Side-chain changes in a minibinder against a Bacillus wiedmannii DUF3942 protein

The site on this DUF3942 family protein posed a mixed chemical problem: a strand offering backbone hydrogen bonds, flanked by a helix and by a sheet surface where nonpolar side chains lay among charged ones. A 63-residue minibinder had to suit all three. Nothing here was measured; every structure and outcome was computed.

Target sequence: MGKLEQTISKLSAYVGDNKEERLLEEKLDQFTVTFAKIHRQFPKTTKKKCSVTNLGIQKFLQIENRMLRLVIDKQRNVIDVEKREGDDVTKLDEIKIQDNELYCVERGERFTEDILNDYICEVFAEILV

Starting binder: QKDYWIIVNTEDGDYIIVPVRLVETKDEDGNPIYTLYVYHNGKWIIKKGKDLEKVLNEIIKEL

Computed backbone of the complex, before any changes:
């Protein structure tokens, strides 16, 4: 291996890839696709305001004043899962990378799509019968 | 940065997808100030505040 190739290898290692941040961002984008699909299933004739918002590292699913917010905290390398209703904020979970997989800290288990459904049900519990 | 957007239902029984621009600045104490820009129906809707969720709700009320 030549001196230039060794230098490039060292520079590349320093530049690095933030693999954990990339995995969290990719997963958050997948959640947003799910939110958009949910919104498309709502009745077109509703008078209730329903929205899905993508602001990069923050994603929102909202019905009236109730909001599920997913936000990447880059300092802790987690996705914070929040229930919001007006000024009331409740942290439901945080999702982190463990062994190259997503782990739900408060639930103590590996992330699955059923857990996303659980977050949605927790946020909108009062309007789900 | 990727495109930011809002999907929201309208009074007419449809939904729309609108592009959003988010600008974050800071006040004198270093606290974030958020500004959202949305172009809708031939005009700019611009809302600013320290609480992003409240700013977002102000935008949505006009959509």
């Amino acid at each position: 291996m030549g001196k230039l190739e060794q230098t490039i290898s060292k520079l590349s290692a320093y530049v690095g890839d933030n693999k954990e941040e990339r995995l969290l961002e990719e997963k958050l984008d997948q959640f947003t696709v799910t939110f958009a699909k949910i919104h498309r299933q709502f009745p077109k004739t509703t008078k209730k305001k329903c929205s899905v918002t993508n602001l990069g590292i923050q994603k929102f699913l909202q019905i009236e004043n109730r909001m599920l917010r997913l936000v990447i905290d880059k300092q802790r390398n987690v996705i914070d899962v929040e229930k919001r209703e007006g000024d009331d904020v409740t942290k439901l979970d945080e999702i982190k990378i463990q062994d190259n997989e997503l782990y739900c800290v408060e639930r103590g288990e590996r992330f699955t799509e059923d857990i996303l459904n659980d977050y949605i049900c927790e946020v909108f519990a009062e309007i789900l019968v | 940065q990727k495109d930011y957007w809002i999907i929201v239902n309208t009074e007419d029984g449809d939904y729309i997808i609108v592009p959003v621009r988010l600008v974050e600045t800071k006040d004198e104490d270093g606290n974030p100030i958020y500004t959202l820009y949305v172009y809708h129906n031939g005009k700019w809707i611009i809302k600013k505040g320290k609480d992003l969720e409240k700013v977002l709700n102000e935008i949505i009320k006009e959509l």

The starting binder was the first baseline, and each mutant was built on and compared with the best design so far. All changes were in the binder.

Mutant 1. With p.Leu36Tyr/p.Glu53Asp/p.Leu63Ala, the binder was predicted to bind far less avidly. Helix residue Glu53 had formed salt bridges to target Arg69 and Arg84, while both leucines had only grazed the target. Aspartate has a shorter reach, but no reliable complex emerged to show which change mattered.

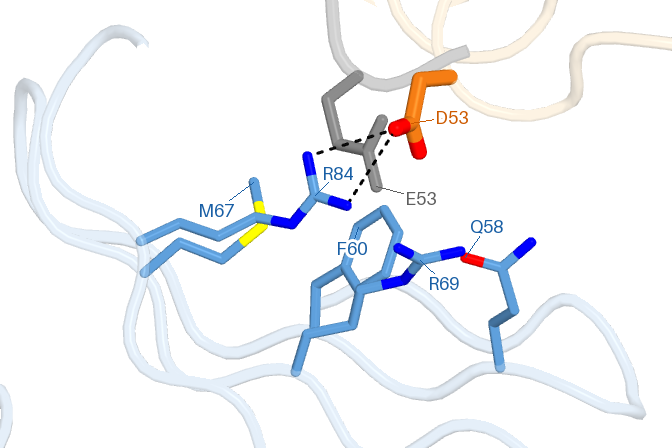
The p.Glu53Asp change near target Phe60, Arg69 and Arg84, with the old side chain gray, the new one orange and target residues blue. Only one of the repeated predictions is pictured each time, with dashes for its possible hydrogen bonds; only those that persist from model to model count as bonds in the text.

Mutant 2. When p.Tyr4Ser/p.Leu36Val was modeled, the complex was strongly destabilized. Loop residue Tyr4 had covered target Leu55 and Gly56, whereas serine reached only Leu55. In the fourth strand, Val36 lost leucine's faint touch on Leu55. Binder Leu22 and Leu56 gained contact there, evidently without compensating.

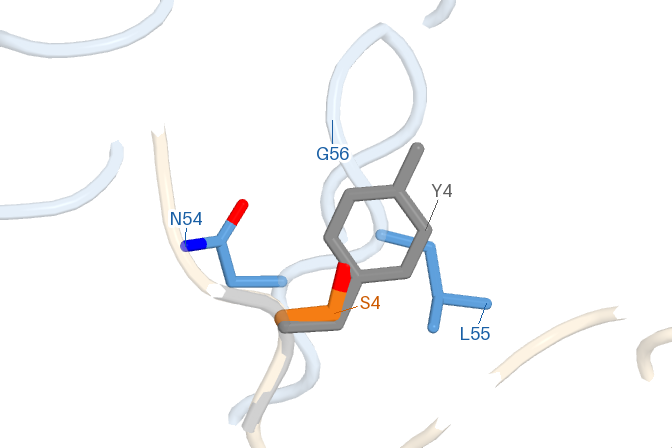
The p.Tyr4Ser change near target Asn54, Leu55 and Gly56.

Mutant 3. For p.Tyr4Asp/p.Leu52Trp, predicted binding was about unchanged. Asp4 lay against target Asn54 and Leu55 and hydrogen-bonded to the Gly56 backbone. The bulky Trp52 left Leu55 for target Phe60, Arg69 and Arg84, while binder Lys54 lost its salt bridge to target Asp87. Gains and losses may have cancelled.

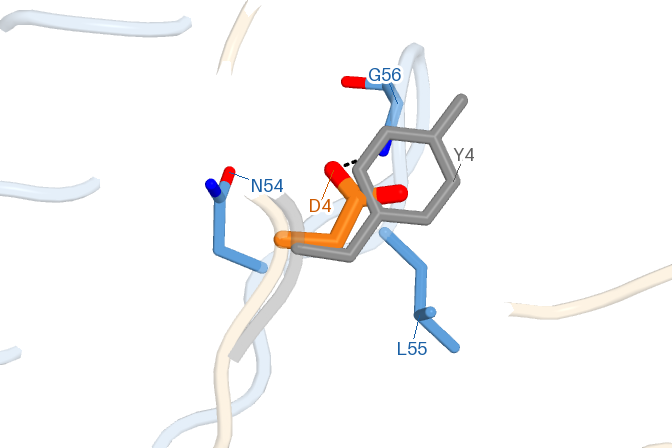
The p.Tyr4Asp change near target Asn54, Leu55 and Gly56.

Mutant 4. With p.Ile6Gln/p.Ile7Val, the binder was expected to bind much less avidly. In the first strand, Ile6 had rested on target Thr53, and Ile7 on Ala36 and His39 while pairing with the Val52 backbone. Reducing nonpolar surface there may have undermined the pairing, but the model gave no dependable pose.

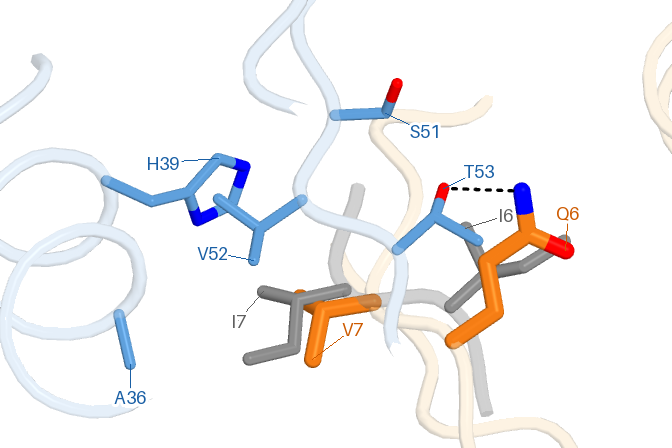
The p.Ile6Gln/p.Ile7Val changes near target Ala36, His39, Val52 and Thr53.

Mutant 5. When p.Tyr15Arg/p.Leu56Val was modeled, the complex was stabilized. In the second strand, Tyr15 had simply leaned on target His39. Arginine hydrogen-bonded to that side chain and to the backbone of His39, Arg40 and Phe42, despite nearby Lys44. Its donors plausibly suited the carbonyls at this helix end. Val56 kept leucine's contacts with target Thr53 and Phe60. Neither change was isolated, and both entered the baseline.

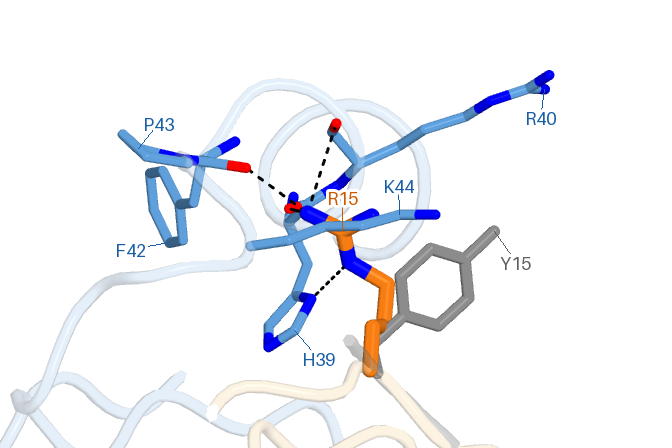
The p.Tyr15Arg change near target His39, Arg40, Phe42 and Lys44.

Mutant 6. For p.Ile6Met/p.Leu36Ile, predicted binding weakened. Met6 still met target Thr53, but Ile36 loosened from Leu55 and binder Val8 left target Ser51. Methionine favors strands less than isoleucine does, which may have contributed.

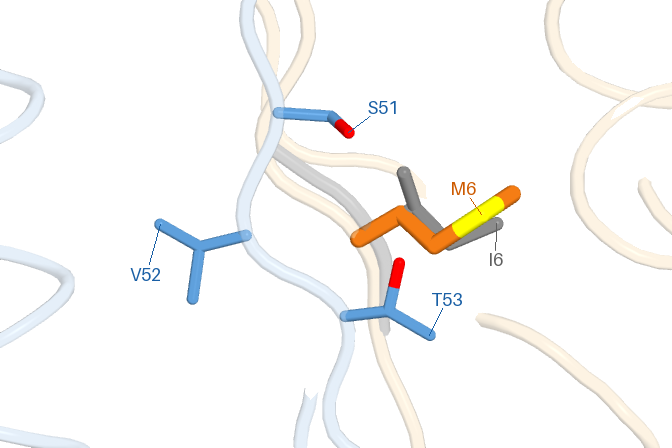
The p.Ile6Met change near target Ser51, Val52 and Thr53.

Mutant 7. With p.Lys2Leu/p.Glu53Ala/p.Asn57Met, the binder was predicted to bind more avidly. Ala53 gave up the salt bridge to target Arg69 but stayed against Phe60 and Arg84, and no longer placed an acid near target Glu82. Met57 traded a hydrogen bond to target Gln62 for packing on Met67, and Leu2 made no lasting contact. A more nonpolar helix face apparently suited this patch. All three joined the baseline.

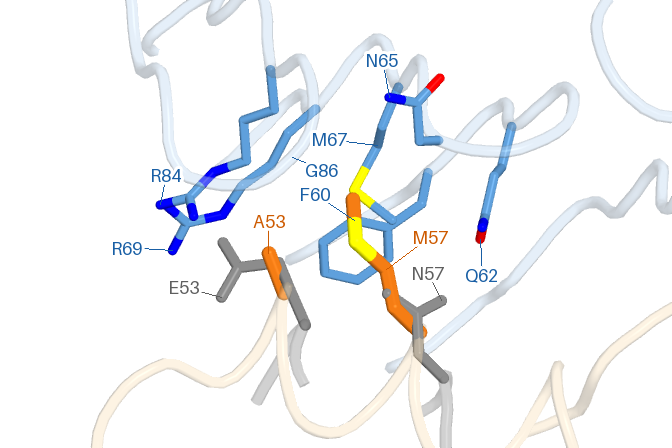
The p.Glu53Ala/p.Asn57Met changes near target Phe60, Gln62, Met67, Arg69 and Arg84.

Mutant 8. When p.Lys54Arg/p.Leu63Ala was modeled, the complex was destabilized. Arg54 preserved the salt bridge to target Asp87, and Ala63 brushed Lys49 as leucine had. Elsewhere, binder Val8 lost its packing and Asn9 its hydrogen bond to the target Lys48 backbone. The altered residues' own contacts did not explain the result.

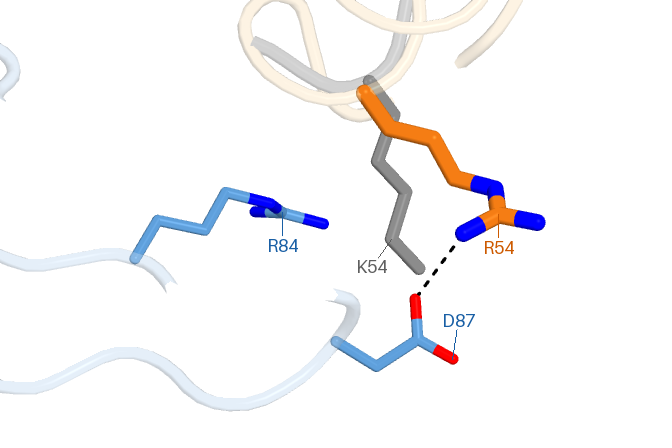
The p.Lys54Arg change near target Arg84 and Asp87.

Mutant 9. For p.Glu11Asp/p.Arg15Tyr/p.Met57Val, predicted binding stayed about level. Tyr15 now hydrogen-bonded to the backbone of target His39 and Phe42, so arginine was not unique in that role. Val57 only skimmed target Gln62 and Met67, and Asp11 lost a marginal contact with Lys49.

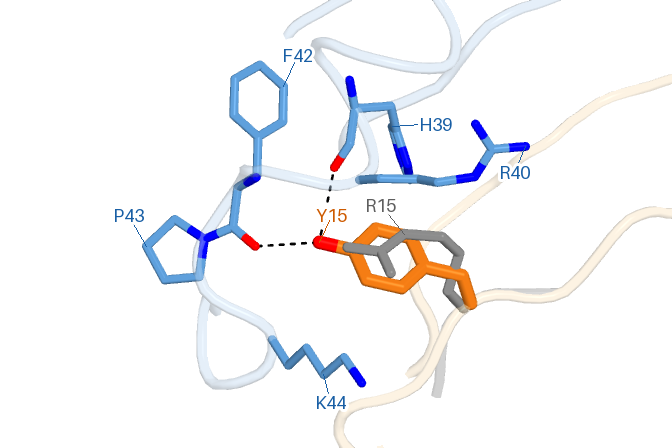
The p.Arg15Tyr change near target His39, Phe42 and Lys44.

Mutant 10. With p.Leu52Ala/p.Ile60Val, the binder was expected to bind more avidly. Ala52 largely withdrew from target Leu55 and Gln58, while Val60 retained Lys49 and Ser51. Binder Ala53 gained target Met67, and Met57 gained Gln62, suggesting that smaller side chains let the helix settle better. This became the baseline.

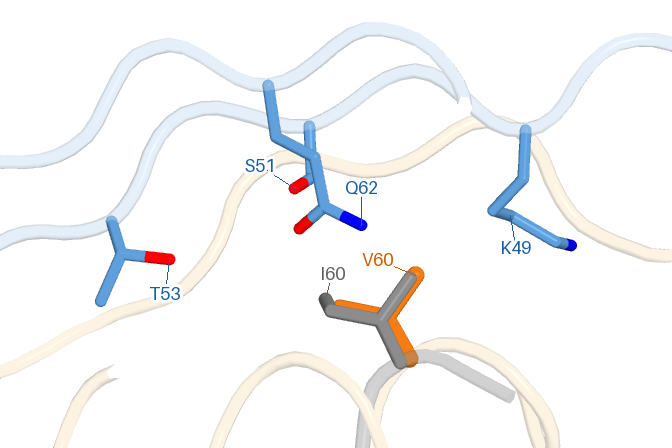
The p.Ile60Val change near target Lys49 and Ser51.

Mutant 11. When p.Arg15Leu/p.Met57Ala was modeled, the complex was destabilized. Leucine, lacking side-chain donors, lost every hydrogen bond that Arg15 had made at the target helix end. Ala57 shed the packing on target Gln62, Asn65 and Met67. Either loss could have been responsible.

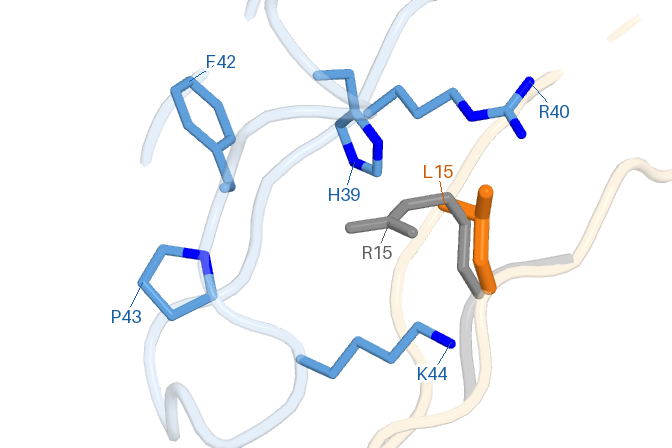
The p.Arg15Leu change near target His39, Arg40 and Phe42.

Mutant 12. For p.Ile7Phe/p.Leu22Tyr, predicted binding was essentially unchanged. Phe7 kept isoleucine's contacts and extended to target Arg40, suggesting room for a ring, although binder Arg15 lost its bond to the His39 side chain. Tyr22, in the third strand, remained at the fringe near target Leu55.

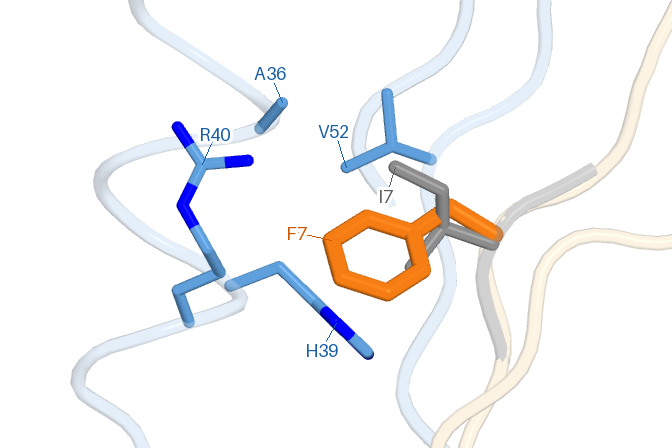
The p.Ile7Phe change near target Ala36, His39 and Arg40.

Mutant 13. With p.Val8Arg/p.Leu36Asn/p.Val56Thr, the binder was predicted to bind far less avidly. Val8 had sat on target Ser51; arginine instead put a positive charge beside Lys49, and binder Asn9 lost its backbone hydrogen bond to that lysine. Asn36 loosened from target Leu55, and Thr56 brought a hydroxyl against Thr53 and Phe60. Repulsion and added polarity probably both counted.

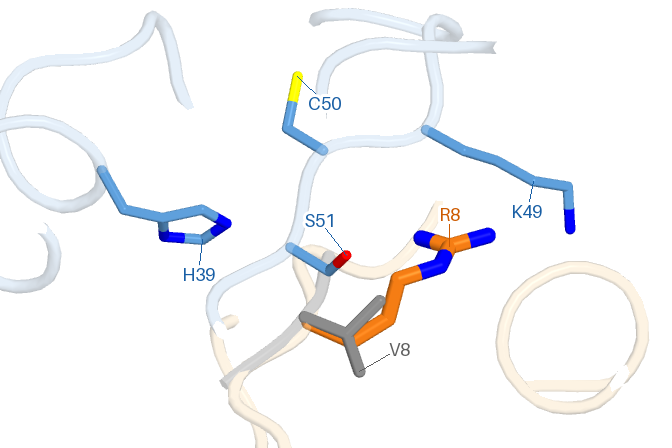
The p.Val8Arg change near target Lys49 and Ser51.

Mutant 14. When p.Val8Leu/p.Leu22Pro/p.Val60Leu was modeled, the complex was severely destabilized. Leu8 made only glancing contact with target Ser51, and Leu60 exchanged packing on Lys49 for a backbone hydrogen bond, while binder Asn9 lost its own. Pro22 lost a faint touch on target Leu55 and may have distorted the binder's sheet, since proline lacks an amide hydrogen.

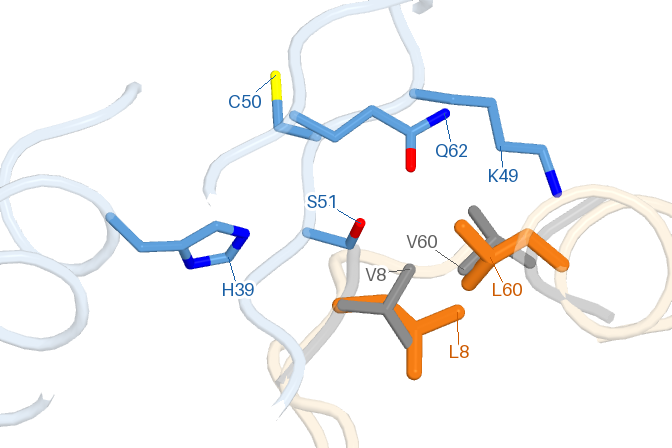
The p.Val8Leu/p.Val60Leu changes near target Lys49, Cys50 and Ser51.

Mutant 15. For p.Val18Ala/p.Met57Gln, predicted binding weakened. The more polar Gln57 kept target Met67 but lost Gln62 and Asn65. Position 18 had no lasting target contact in either form, so any effect there was presumably indirect, through the binder's fold.

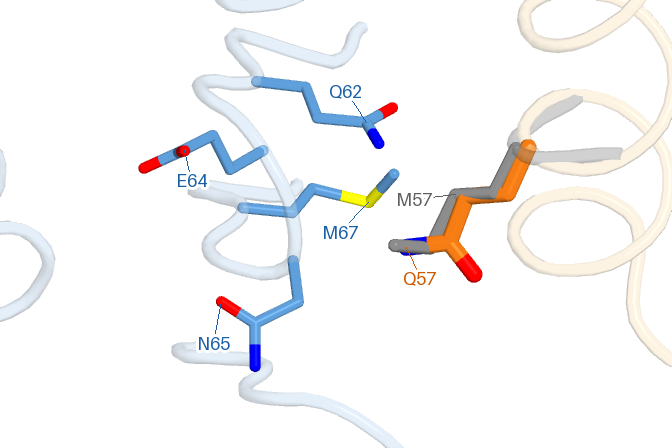
The p.Met57Gln change near target Gln62, Asn65 and Met67.

Mutant 16. With p.Val8Ile/p.Ala53Glu, the binder was expected to bind less avidly. Glu53 restored salt bridges to target Arg69 and Arg84, but binder Asp51 lost its own to Arg84. Ile8 added packing on target Lys49, while Asn9 again lost its backbone bond there. The added contacts apparently did not repay those they displaced.

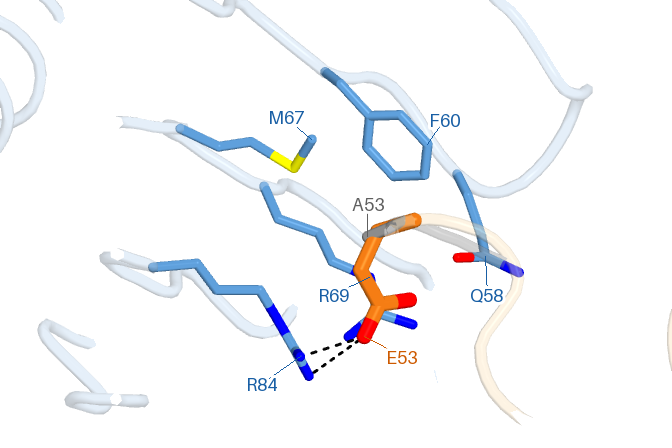
The p.Ala53Glu change near target Phe60, Arg69 and Arg84.

Mutant 17. When p.Ile7Val/p.Ala53Pro was modeled, the complex was destabilized. The shorter Val7 kept the backbone pairing but no longer reached target Ala36. Pro53 added contact with target Arg69, yet may have disturbed the helix, as binder Met57 left target Asn65.

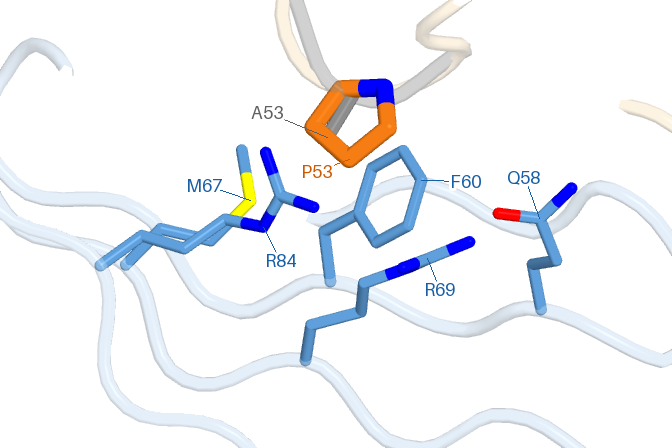
The p.Ala53Pro change near target Phe60, Met67, Arg69 and Arg84.

Mutant 10 was the best overall, with a confidently modeled interface and much better predicted binding than the start. It carried p.Lys2Leu/p.Tyr15Arg/p.Leu52Ala/p.Glu53Ala/p.Leu56Val/p.Asn57Met/p.Ile60Val.

Final binder: QLDYWIIVNTEDGDRIIVPVRLVETKDEDGNPIYTLYVYHNGKWIIKKGKDAAKVVMEIVKEL

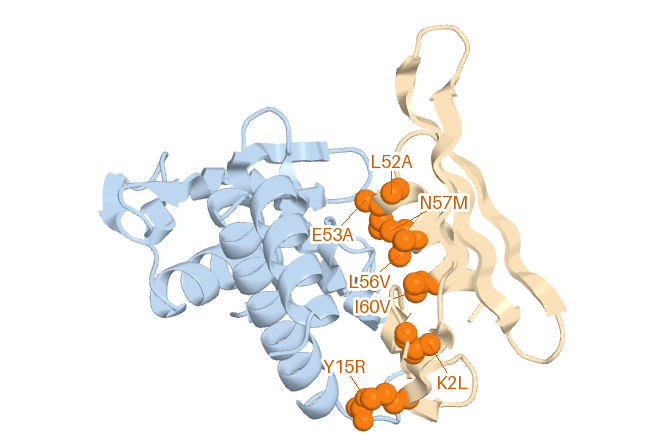
The final complex, with the target pale blue, the binder pale orange and side chains differing from the start as orange spheres.

Because changes always came in groups, the preferences at single positions remained inferences. The predictions favored a binder strand whose Trp5, Ile7 and Asn9 paired with the backbone of target Asn54, Val52 and Cys50. They favored isoleucine at binder position 6, a hydrophobe long enough to reach target Ala36 at 7, and compact valine at 8. Position 15 suited a long hydrogen-bond donor, arginine or tyrosine, facing the target helix end, and Leu36 suited target Leu55.

On the binder helix, the models favored small nonpolar residues at 52, 53, 56 and 60, with Met57 against target Met67. Binder Asp51 and Lys54 supplied salt bridges to target Arg84 and Asp87. The changes to avoid, on these predictions, were larger or positive residues at 8, replacement of Leu36, shortening at 7, loss of the donor at 15, and proline in the binder's sheet or helix.